Our target is the FtsK domain of EccC5, an ESX-5 secretion system protein from Mycobacterium marinum: LQPVYLNFAENSHLMVTGRRECGRTTTLATIMSEIGRLYAPGATSVPAPPPGQPSAQVWLIDPRRQLLTALGSNYVERFAYNLDGVQAMMGELAAVLAGREPPPGLSAEELLSRSWWSGPEIFLIVDDIQQLPPGFDSPLHKAAPWVNRAADVGLHVIVTRSFGGWSSAGSDPMLRALHQANAPLLVMDADPDE

We start from this 67-residue minibinder: MKAVTSLRYDDGRRIAELRLEPAANGKPNVIYLPPPKSATDVTFNIRLERINGNLMIRFSLSRPGDQ

Structure prediction before any mutation:
Amino acid sequence: LQPVYLNFAENSHLMVTGRRECGRTTTLATIMSEIGRLYAPGATSVPAPPPGQPSAQVWLIDPRRQLLTALGSNYVERFAYNLDGVQAMMGELAAVLAGREPPPGLSAEELLSRSWWSGPEIFLIVDDIQQLPPGFDSPLHKAAPWVNRAADVGLHVIVTRSFGGWSSAGSDPMLRALHQANAPLLVMDADPDE
Amino acid sequence: MKAVTSLRYDDGRRIAELRLEPAANGKPNVIYLPPPKSATDVTFNIRLERINGNLMIRFSLSRPGDQ
Repeated sequence: LQPVYLNFAENSHLMVTGRRECGRTTTLATIMSEIGRLYAPGATSVPAPPPGQPSAQVWLIDPRRQLLTALGSNYVERFAYNLDGVQAMMGELAAVLAGREPPPGLSAEELLSRSWWSGPEIFLIVDDIQQLPPGFDSPLHKAAPWVNRAADVGLHVIVTRSFGGWSSAGSDPMLRALHQANAPLLVMDADPDE
Repeated sequence: MKAVTSLRYDDGRRIAELRLEPAANGKPNVIYLPPPKSATDVTFNIRLERINGNLMIRFSLSRPGDQ
């Protein structure tokens, strides 16, 4: 069986869709566990990163509270499940990302190294994004401007959504930004002819 | 990224494979995971790996006894 690789240096984001009970939420749980394993502080077999290497944080939006068991895994730095919590989280995220914007006059070497900021890579993980208000009222609009510049600011966005409506979600600023960035799409439980 | 699409038969039975459409020419990168009923004795695996400093997501299918 041949594996498939996505390079997050080139495609910072991932979208997951599929019918109900197809494994979308389990996929997020696995990714969160893998983030925890890869970025562990070296308490077991994972070596500590060299100085200047990024750590990672998971910022989790879980409207249906399907991922609560992951909160005990020490990998979730922020958690929200309702609109007020998501709005507060997006305000905090926007402030962090704004502080990571490159100043003018950087050399190509400085831009490639991301030497103008330090801090964790941030994985914004959203389960069932369709459960949030769509379009103009979407709380995710505050983070959408950084989707196309995600590598510069250390952002990864991973979302799940039920089948259907991807083209009709064009009014949602986050989904629109992800589509414009050509974010990879995992389609679970797919008919081979689709 | 290169597309890897395959369909295999084992003793006349279809064995599910990962399907990947290429990202060329403005089309999205799409990874299709077949329904579980068509993936008999196959586990879908996701790993995060760092290869030459780059964070990679590895998607694979494995059978009992694979690593």

Let's look at the site. The binder's third strand pairs, backbone to backbone, with the target strand around Leu185 and Val187, and its fifth strand pairs with the target from Val4 to Phe8. Its fourth strand lies against a target helix carrying Thr27, Glu34 and Arg37. All the structures and outcomes here are computed from predictions of the interface, not measured. Each step edits the binder and is compared with the baseline, the best design so far.

We begin with Ile31 to Val and Pro35 to Leu. Ile31, in the third strand, rests on target Leu6 and Leu186, and Pro35, in the following loop, on target Asp189 and Ala190. The prediction is a worse binder, so the baseline stays. The pose shifts, with Val31 meeting target Val4 and losing the backbone hydrogen bonds to target Leu185 and Val187. Disrupted strand pairing is the likely cost, though either edit could cause it.

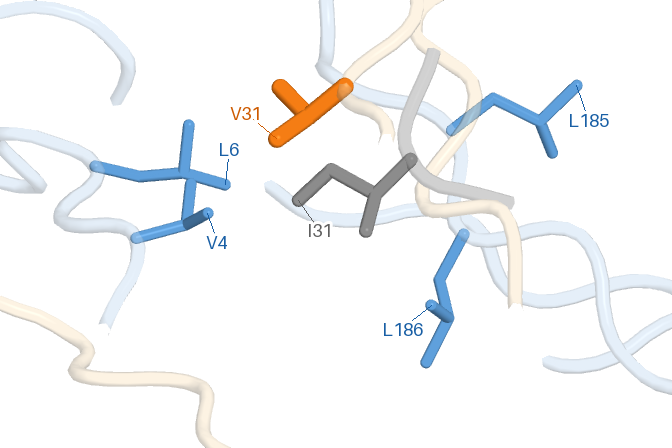
Ile31 to Val, with the old side chain gray, the new one orange, and target Val4, Leu6, Leu185 and Leu186 blue. Only one of the repeated predictions is pictured each time, with dashes for its possible hydrogen bonds; the text follows the consensus of the predictions, so the two can differ.

Now take Arg58 to Phe, Phe59 to Ser and Ser60 to Gln, where the fifth strand covers the target from Pro3 to Leu6. This binder is expected to bind far less readily, and we leave it. It has no reliable pose from which to read contacts. Losing the ring that lies on target Leu6 may matter, but the edits can't be separated.

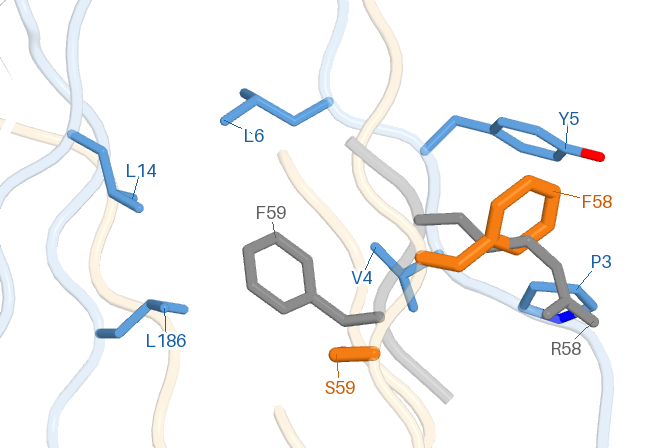
Arg58 to Phe and Phe59 to Ser, with target residues including Pro3, Val4, Tyr5 and Leu6.

The binder's own Val4, in the first strand, just grazes target Gln2. Introducing Val4 to Gln keeps predicted affinity about level, and the baseline stands. Glutamine finds no lasting partner, while binder Ser6 gains backbone hydrogen bonds to target Leu1 and Gln2. There was probably little contact to lose.

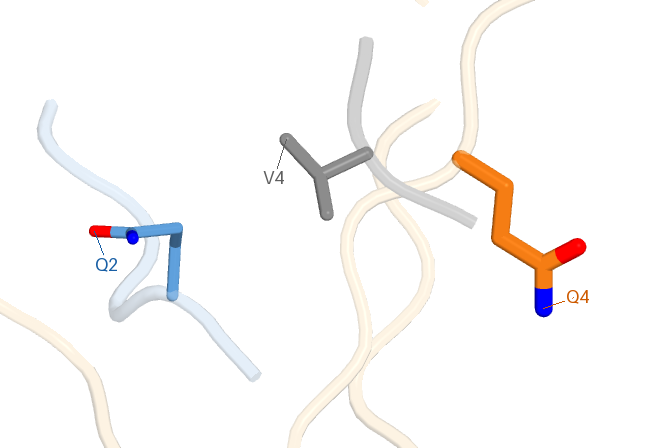
Binder Val4 to Gln, beside target Gln2.

The next step combines Asn29 to Glu, Ile57 to His and Ser60 to Trp. The old residues lean on target Pro184, Phe8 and Pro3, respectively. The computed effect on affinity is strongly detrimental, and the edits are dropped. The pose is too uncertain to interpret. One possibility is that polar histidine suits the greasy patch around target Phe8 poorly, though the other edits may contribute.

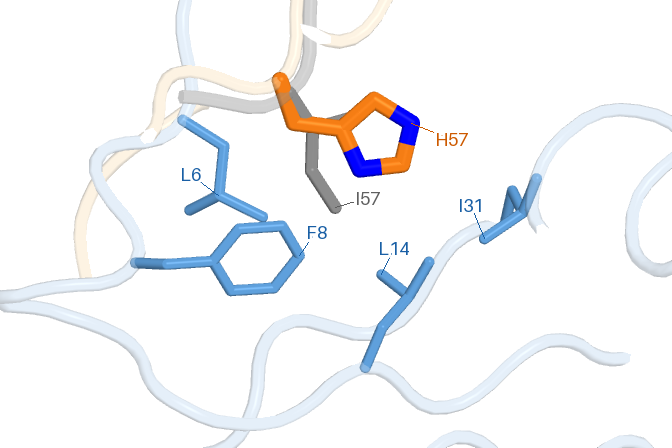
Ile57 to His, among target Leu6, Phe8, Leu14 and Ile31.

Back in the first strand, binder Arg8 only brushes target Leu1. The Arg8 to Val variant gains a great deal of predicted affinity and becomes the baseline. Valine settles against that leucine, and binder Ser6 hydrogen-bonds to the backbone of target Gln2. A compact, strand-favoring hydrophobic residue plausibly suits this spot better than a long, charged one.

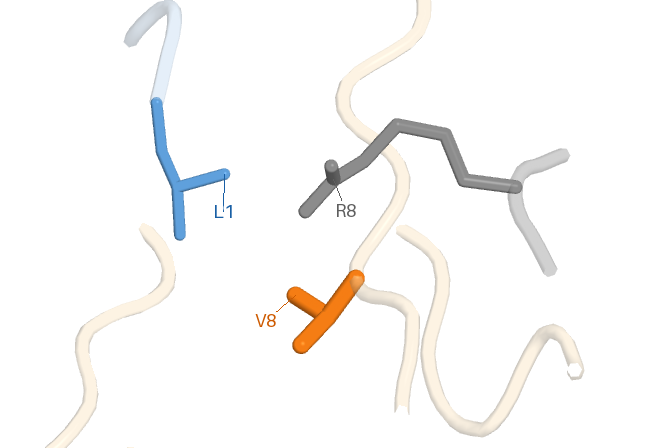
Arg8 to Val near target Leu1, with the old binder laid onto the new pose.

From there we try Asn29 to Ala, Ile51 to Val and Ile57 to Leu, at positions touching target Leu6, Tyr5 and Phe8, respectively. The prediction is a neutral change, and none is kept. Val51 lets go of target Tyr5, but Ala29 holds its backbone bond to target Leu185, and Leu57 still covers target Phe8. Preserving the pairing and that hydrophobic contact may be enough.

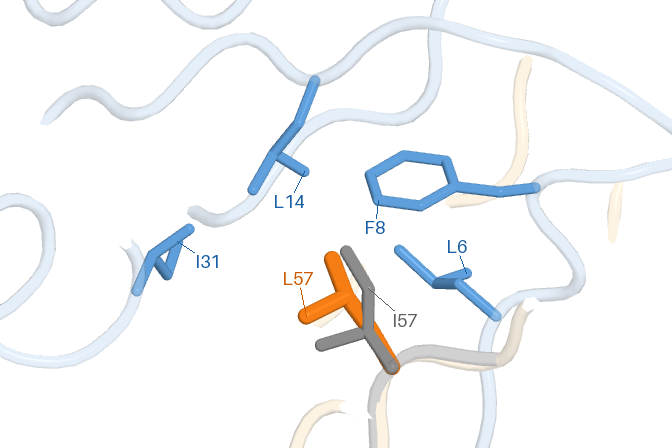
Ile57 to Leu, among target Leu6, Phe8, Leu14 and Ile31.

What about Ile31 to Val alone? In this baseline, the isoleucine sits against target Val4, Leu6 and Leu186. The variant is modelled to bind much as before, so isoleucine stays. Valine reaches the same residues and maintains the strand pairing, which suggests the extra methyl group is dispensable here.

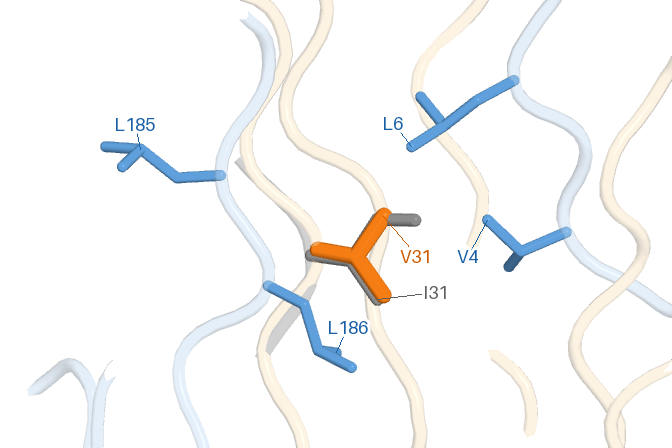
Ile31 to Val, facing target Val4, Leu6, Leu185 and Leu186.

At either end of the third strand come Asn29 to Ala, Pro34 to Lys and Pro35 to Leu. Asn29 touches target Leu6, while Pro35 rests on target Asp189 and Pro34 skims it. Introducing these edits raises predicted affinity, and all three join the baseline. Ala29 keeps its backbone bond to target Leu185, and Lys34 and Leu35 make only glancing contact. The contacts don't explain the gain, although replacing the prolines might let the backbone relax.

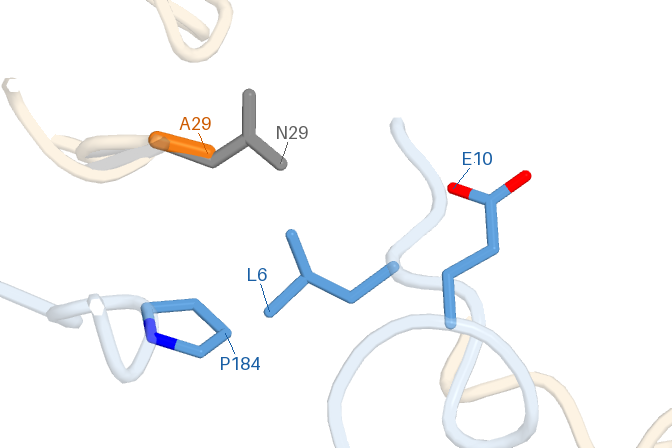
Asn29 to Ala, near target Leu6, Glu10 and Pro184.

Next are binder Val4 to Ser, Lys27 to Asn and Arg47 to Asp. That valine now lies on target Gln2 and Val4, Lys27 makes a backbone hydrogen bond to target Asn182, and Arg47 sits near the like-charged target Arg37. The expected effect on affinity is detrimental, so the baseline holds. Asn27 retains its bond, but Ser4 loses the packing and Asp47 lands near target Glu34. Lost packing, repulsion between the acids, or both could be responsible.

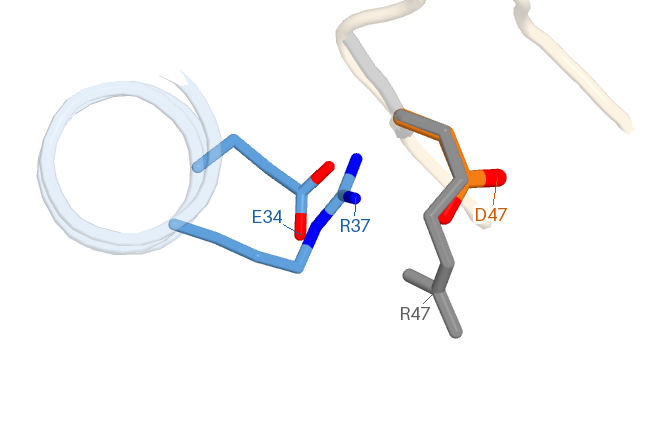
Arg47 to Asp, beside target Glu34 and Arg37.

Now pair Leu7 to Glu with Ile31 to Val. Leu7, in the first strand, hardly reaches target Leu1, while Ile31 still meets target Val4, Leu6 and Leu186. This variant gains slightly in predicted affinity, and both edits carry forward. Their own contacts stay the same, and binder Phe59 picks up target Leu186. Since valine alone was neutral earlier, glutamate may be helping, but that was a different baseline.

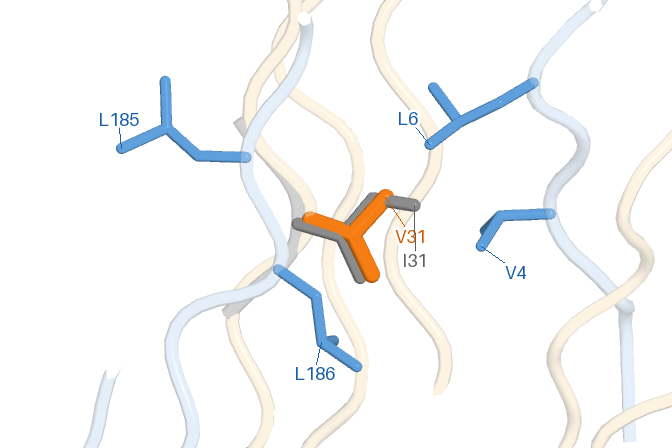
Ile31 to Val, with target Val4, Leu6, Leu185 and Leu186.

Asn54 to Tyr changes a fifth-strand residue resting on target Ala9. By prediction it's a neutral change, and it isn't kept. Tyrosine rests on the same alanine, so the larger ring apparently finds nothing more to hold.

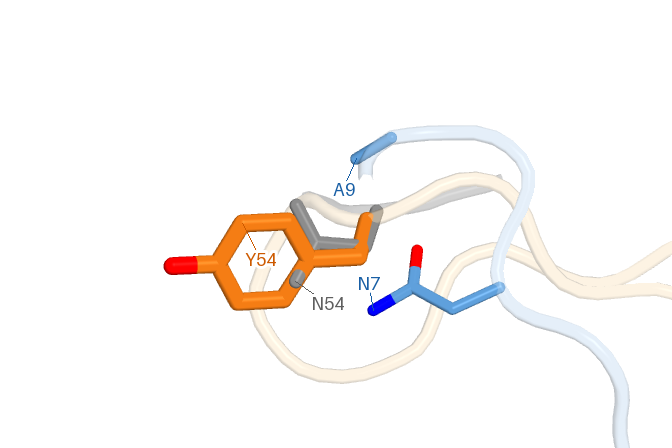
Asn54 to Tyr, near target Asn7 and Ala9.

Next door is Leu55 to Met, where leucine meets target Phe8 through both backbone and side chain. The binder is expected to bind as before, and leucine stays. Methionine also reaches target Leu38 and Tyr39, while binder Leu33 loses target Met188. Those changes may offset each other.

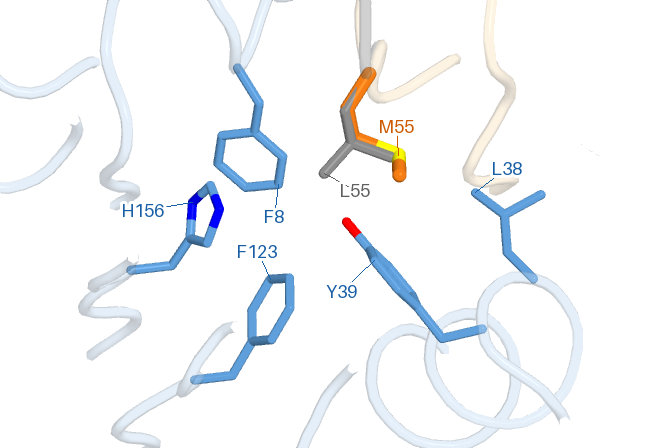
Leu55 to Met, among target Phe8, Leu38, Tyr39, Phe123 and His156.

Consider Tyr32 to Ile, Leu35 to Met and Pro36 to Glu. Tyr32 lies on target Val187, Leu35 grazes target Asp189, and Pro36 has no regular partner. Introducing these edits leaves computed affinity about where it was, and the baseline is unchanged. Ile32 only skims target Val187, and the new loop residues touch the target lightly. These side chains seem peripheral to the grip.

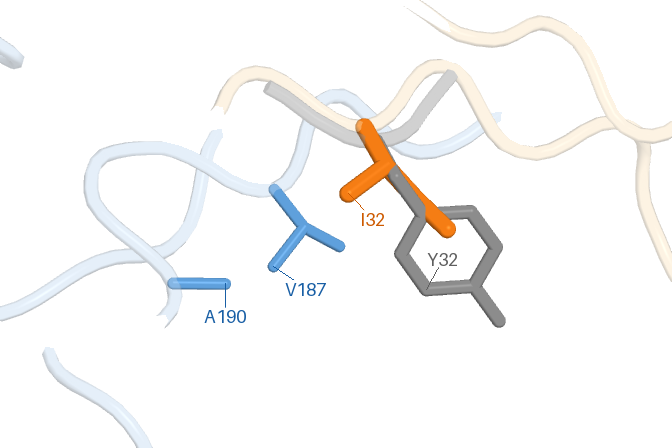
Tyr32 to Ile, beside target Val187 and Ala190.

Another step takes Tyr32 to Trp and Ile51 to Val, replacing residues that touch target Val187 and Tyr5, respectively. The predicted effect on affinity is essentially none, and neither is retained. Tryptophan extends to target Asp189, and valine again gives up target Tyr5. Either both contacts matter little or their effects cancel.

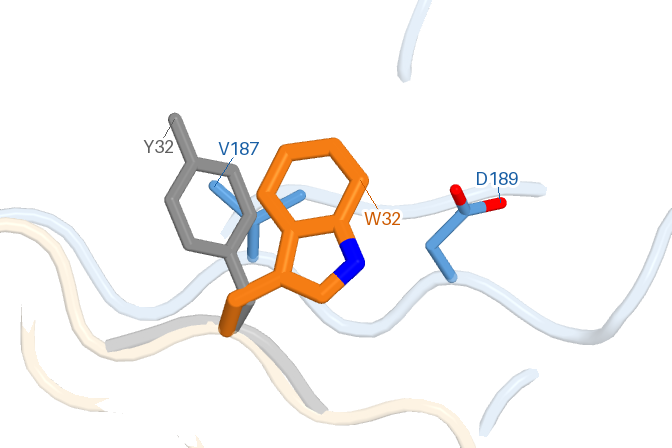
Tyr32 to Trp, beside target Val187 and Asp189.

Binder Phe59, in the fifth strand, spreads across target Val4, Leu6 and Leu186. The Phe59 to Met variant keeps its modelled affinity without displacing the baseline. Methionine covers the same residues and preserves the backbone bond to target Val4. That suggests hydrophobic reach matters more here than an aromatic ring.

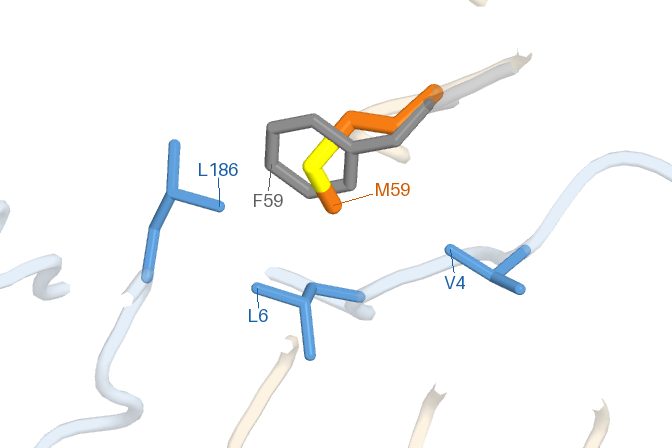
Phe59 to Met, against target Val4, Leu6 and Leu186.

Then there's Arg58 to Tyr. The arginine lies along target Pro3 and Tyr5 and hydrogen-bonds to the latter. The prediction is a worse binder, so arginine stays. Tyrosine makes the same local contacts, which leaves the drop unexplained at this position. Farther away, binder Val4 loses its packing and binder Lys27 its bond to target Asn182, perhaps reflecting a subtly different fit.

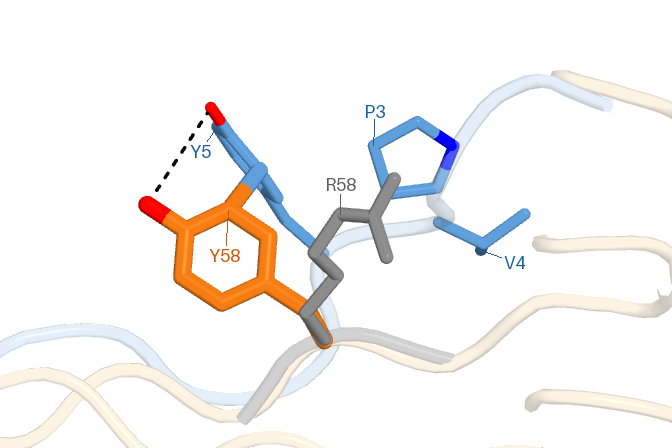
Arg58 to Tyr, alongside target Pro3, Val4 and Tyr5.

We turn to Leu35 to Val with Phe59 to Ile. Leu35 brushes target Asp189, and Phe59 covers target Val4, Leu6 and Leu186. The binder is now expected to bind less readily, and both edits are set aside. Val35 stays marginal, while Ile59 no longer reaches target Leu6. Branched isoleucine may lack the reach of phenylalanine or methionine, though we can't exclude the loop edit.

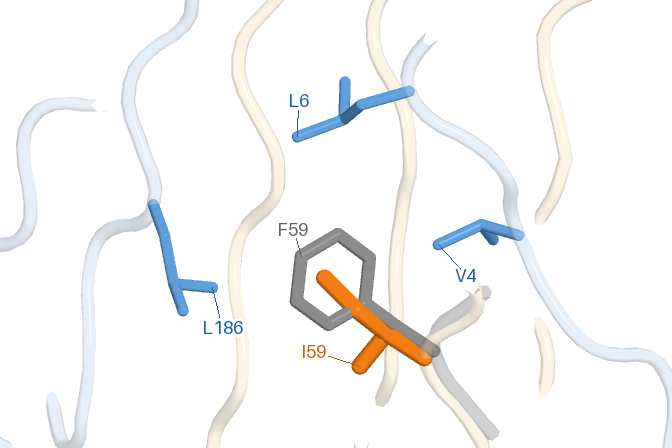
Phe59 to Ile, with target Val4, Leu6 and Leu186.

In the fourth strand, binder Arg47 now lies against target Glu34 and forms a salt bridge with it, close to target Arg37. Introducing Arg47 to His keeps predicted affinity about the same, and the baseline stands. Histidine touches and hydrogen-bonds to that glutamate. Giving up the salt bridge may be balanced by less repulsion from the target's arginine.

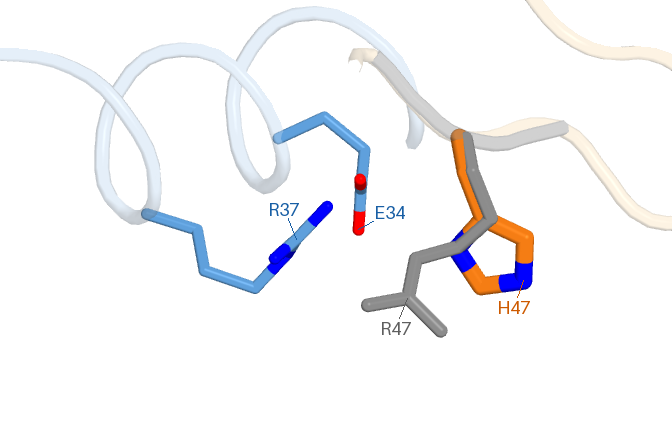
Arg47 to His, beside target Glu34 and Arg37.

So the best design in the series carries Leu7 to Glu, Arg8 to Val, Asn29 to Ala, Ile31 to Val, Pro34 to Lys and Pro35 to Leu. It is predicted to bind far better than the start, with a confidently modelled interface.

Here is its sequence: MKAVTSEVYDDGRRIAELRLEPAANGKPAVVYLKLPKSATDVTFNIRLERINGNLMIRFSLSRPGDQ

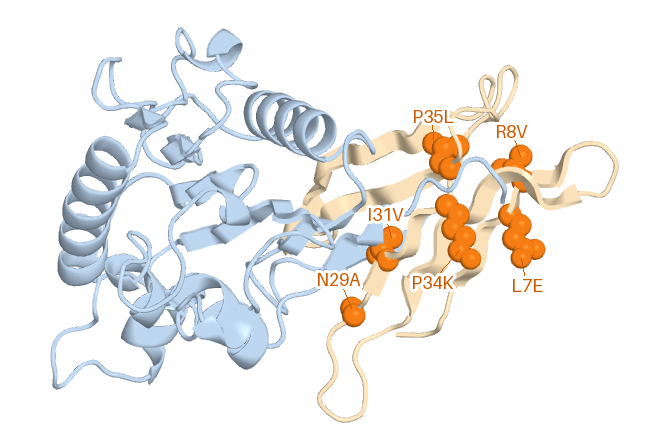
The whole final complex, with the target pale blue, the binder pale orange, and side chains that differ from the start as orange spheres.

What does this target want, then? The predictions favor a binder that maintains both strand pairings: binder positions 29, 31 and 33 along target Leu185 to Asp189, and binder positions 55, 57 and 59 along target Phe8 back to Val4. Between the pairings they favor hydrophobic side chains, with Ile or Val at 31, Leu or Met at 55, Ile or Leu at 57, and Phe or Met at 59.

Around that core, they favor valine over arginine at binder position 8, the clearest single gain, and arginine over tyrosine at 58. Position 47 accepts Arg or His facing target Glu34, and positions 32 and 54 look tolerant. Binder Ala29, Lys34 and Leu35 are favored as a set. The other choices to avoid come from combined edits, so hold them more loosely: Ser or Ile at 59, His at 57, and Asp at 47, right beside the target's own glutamate.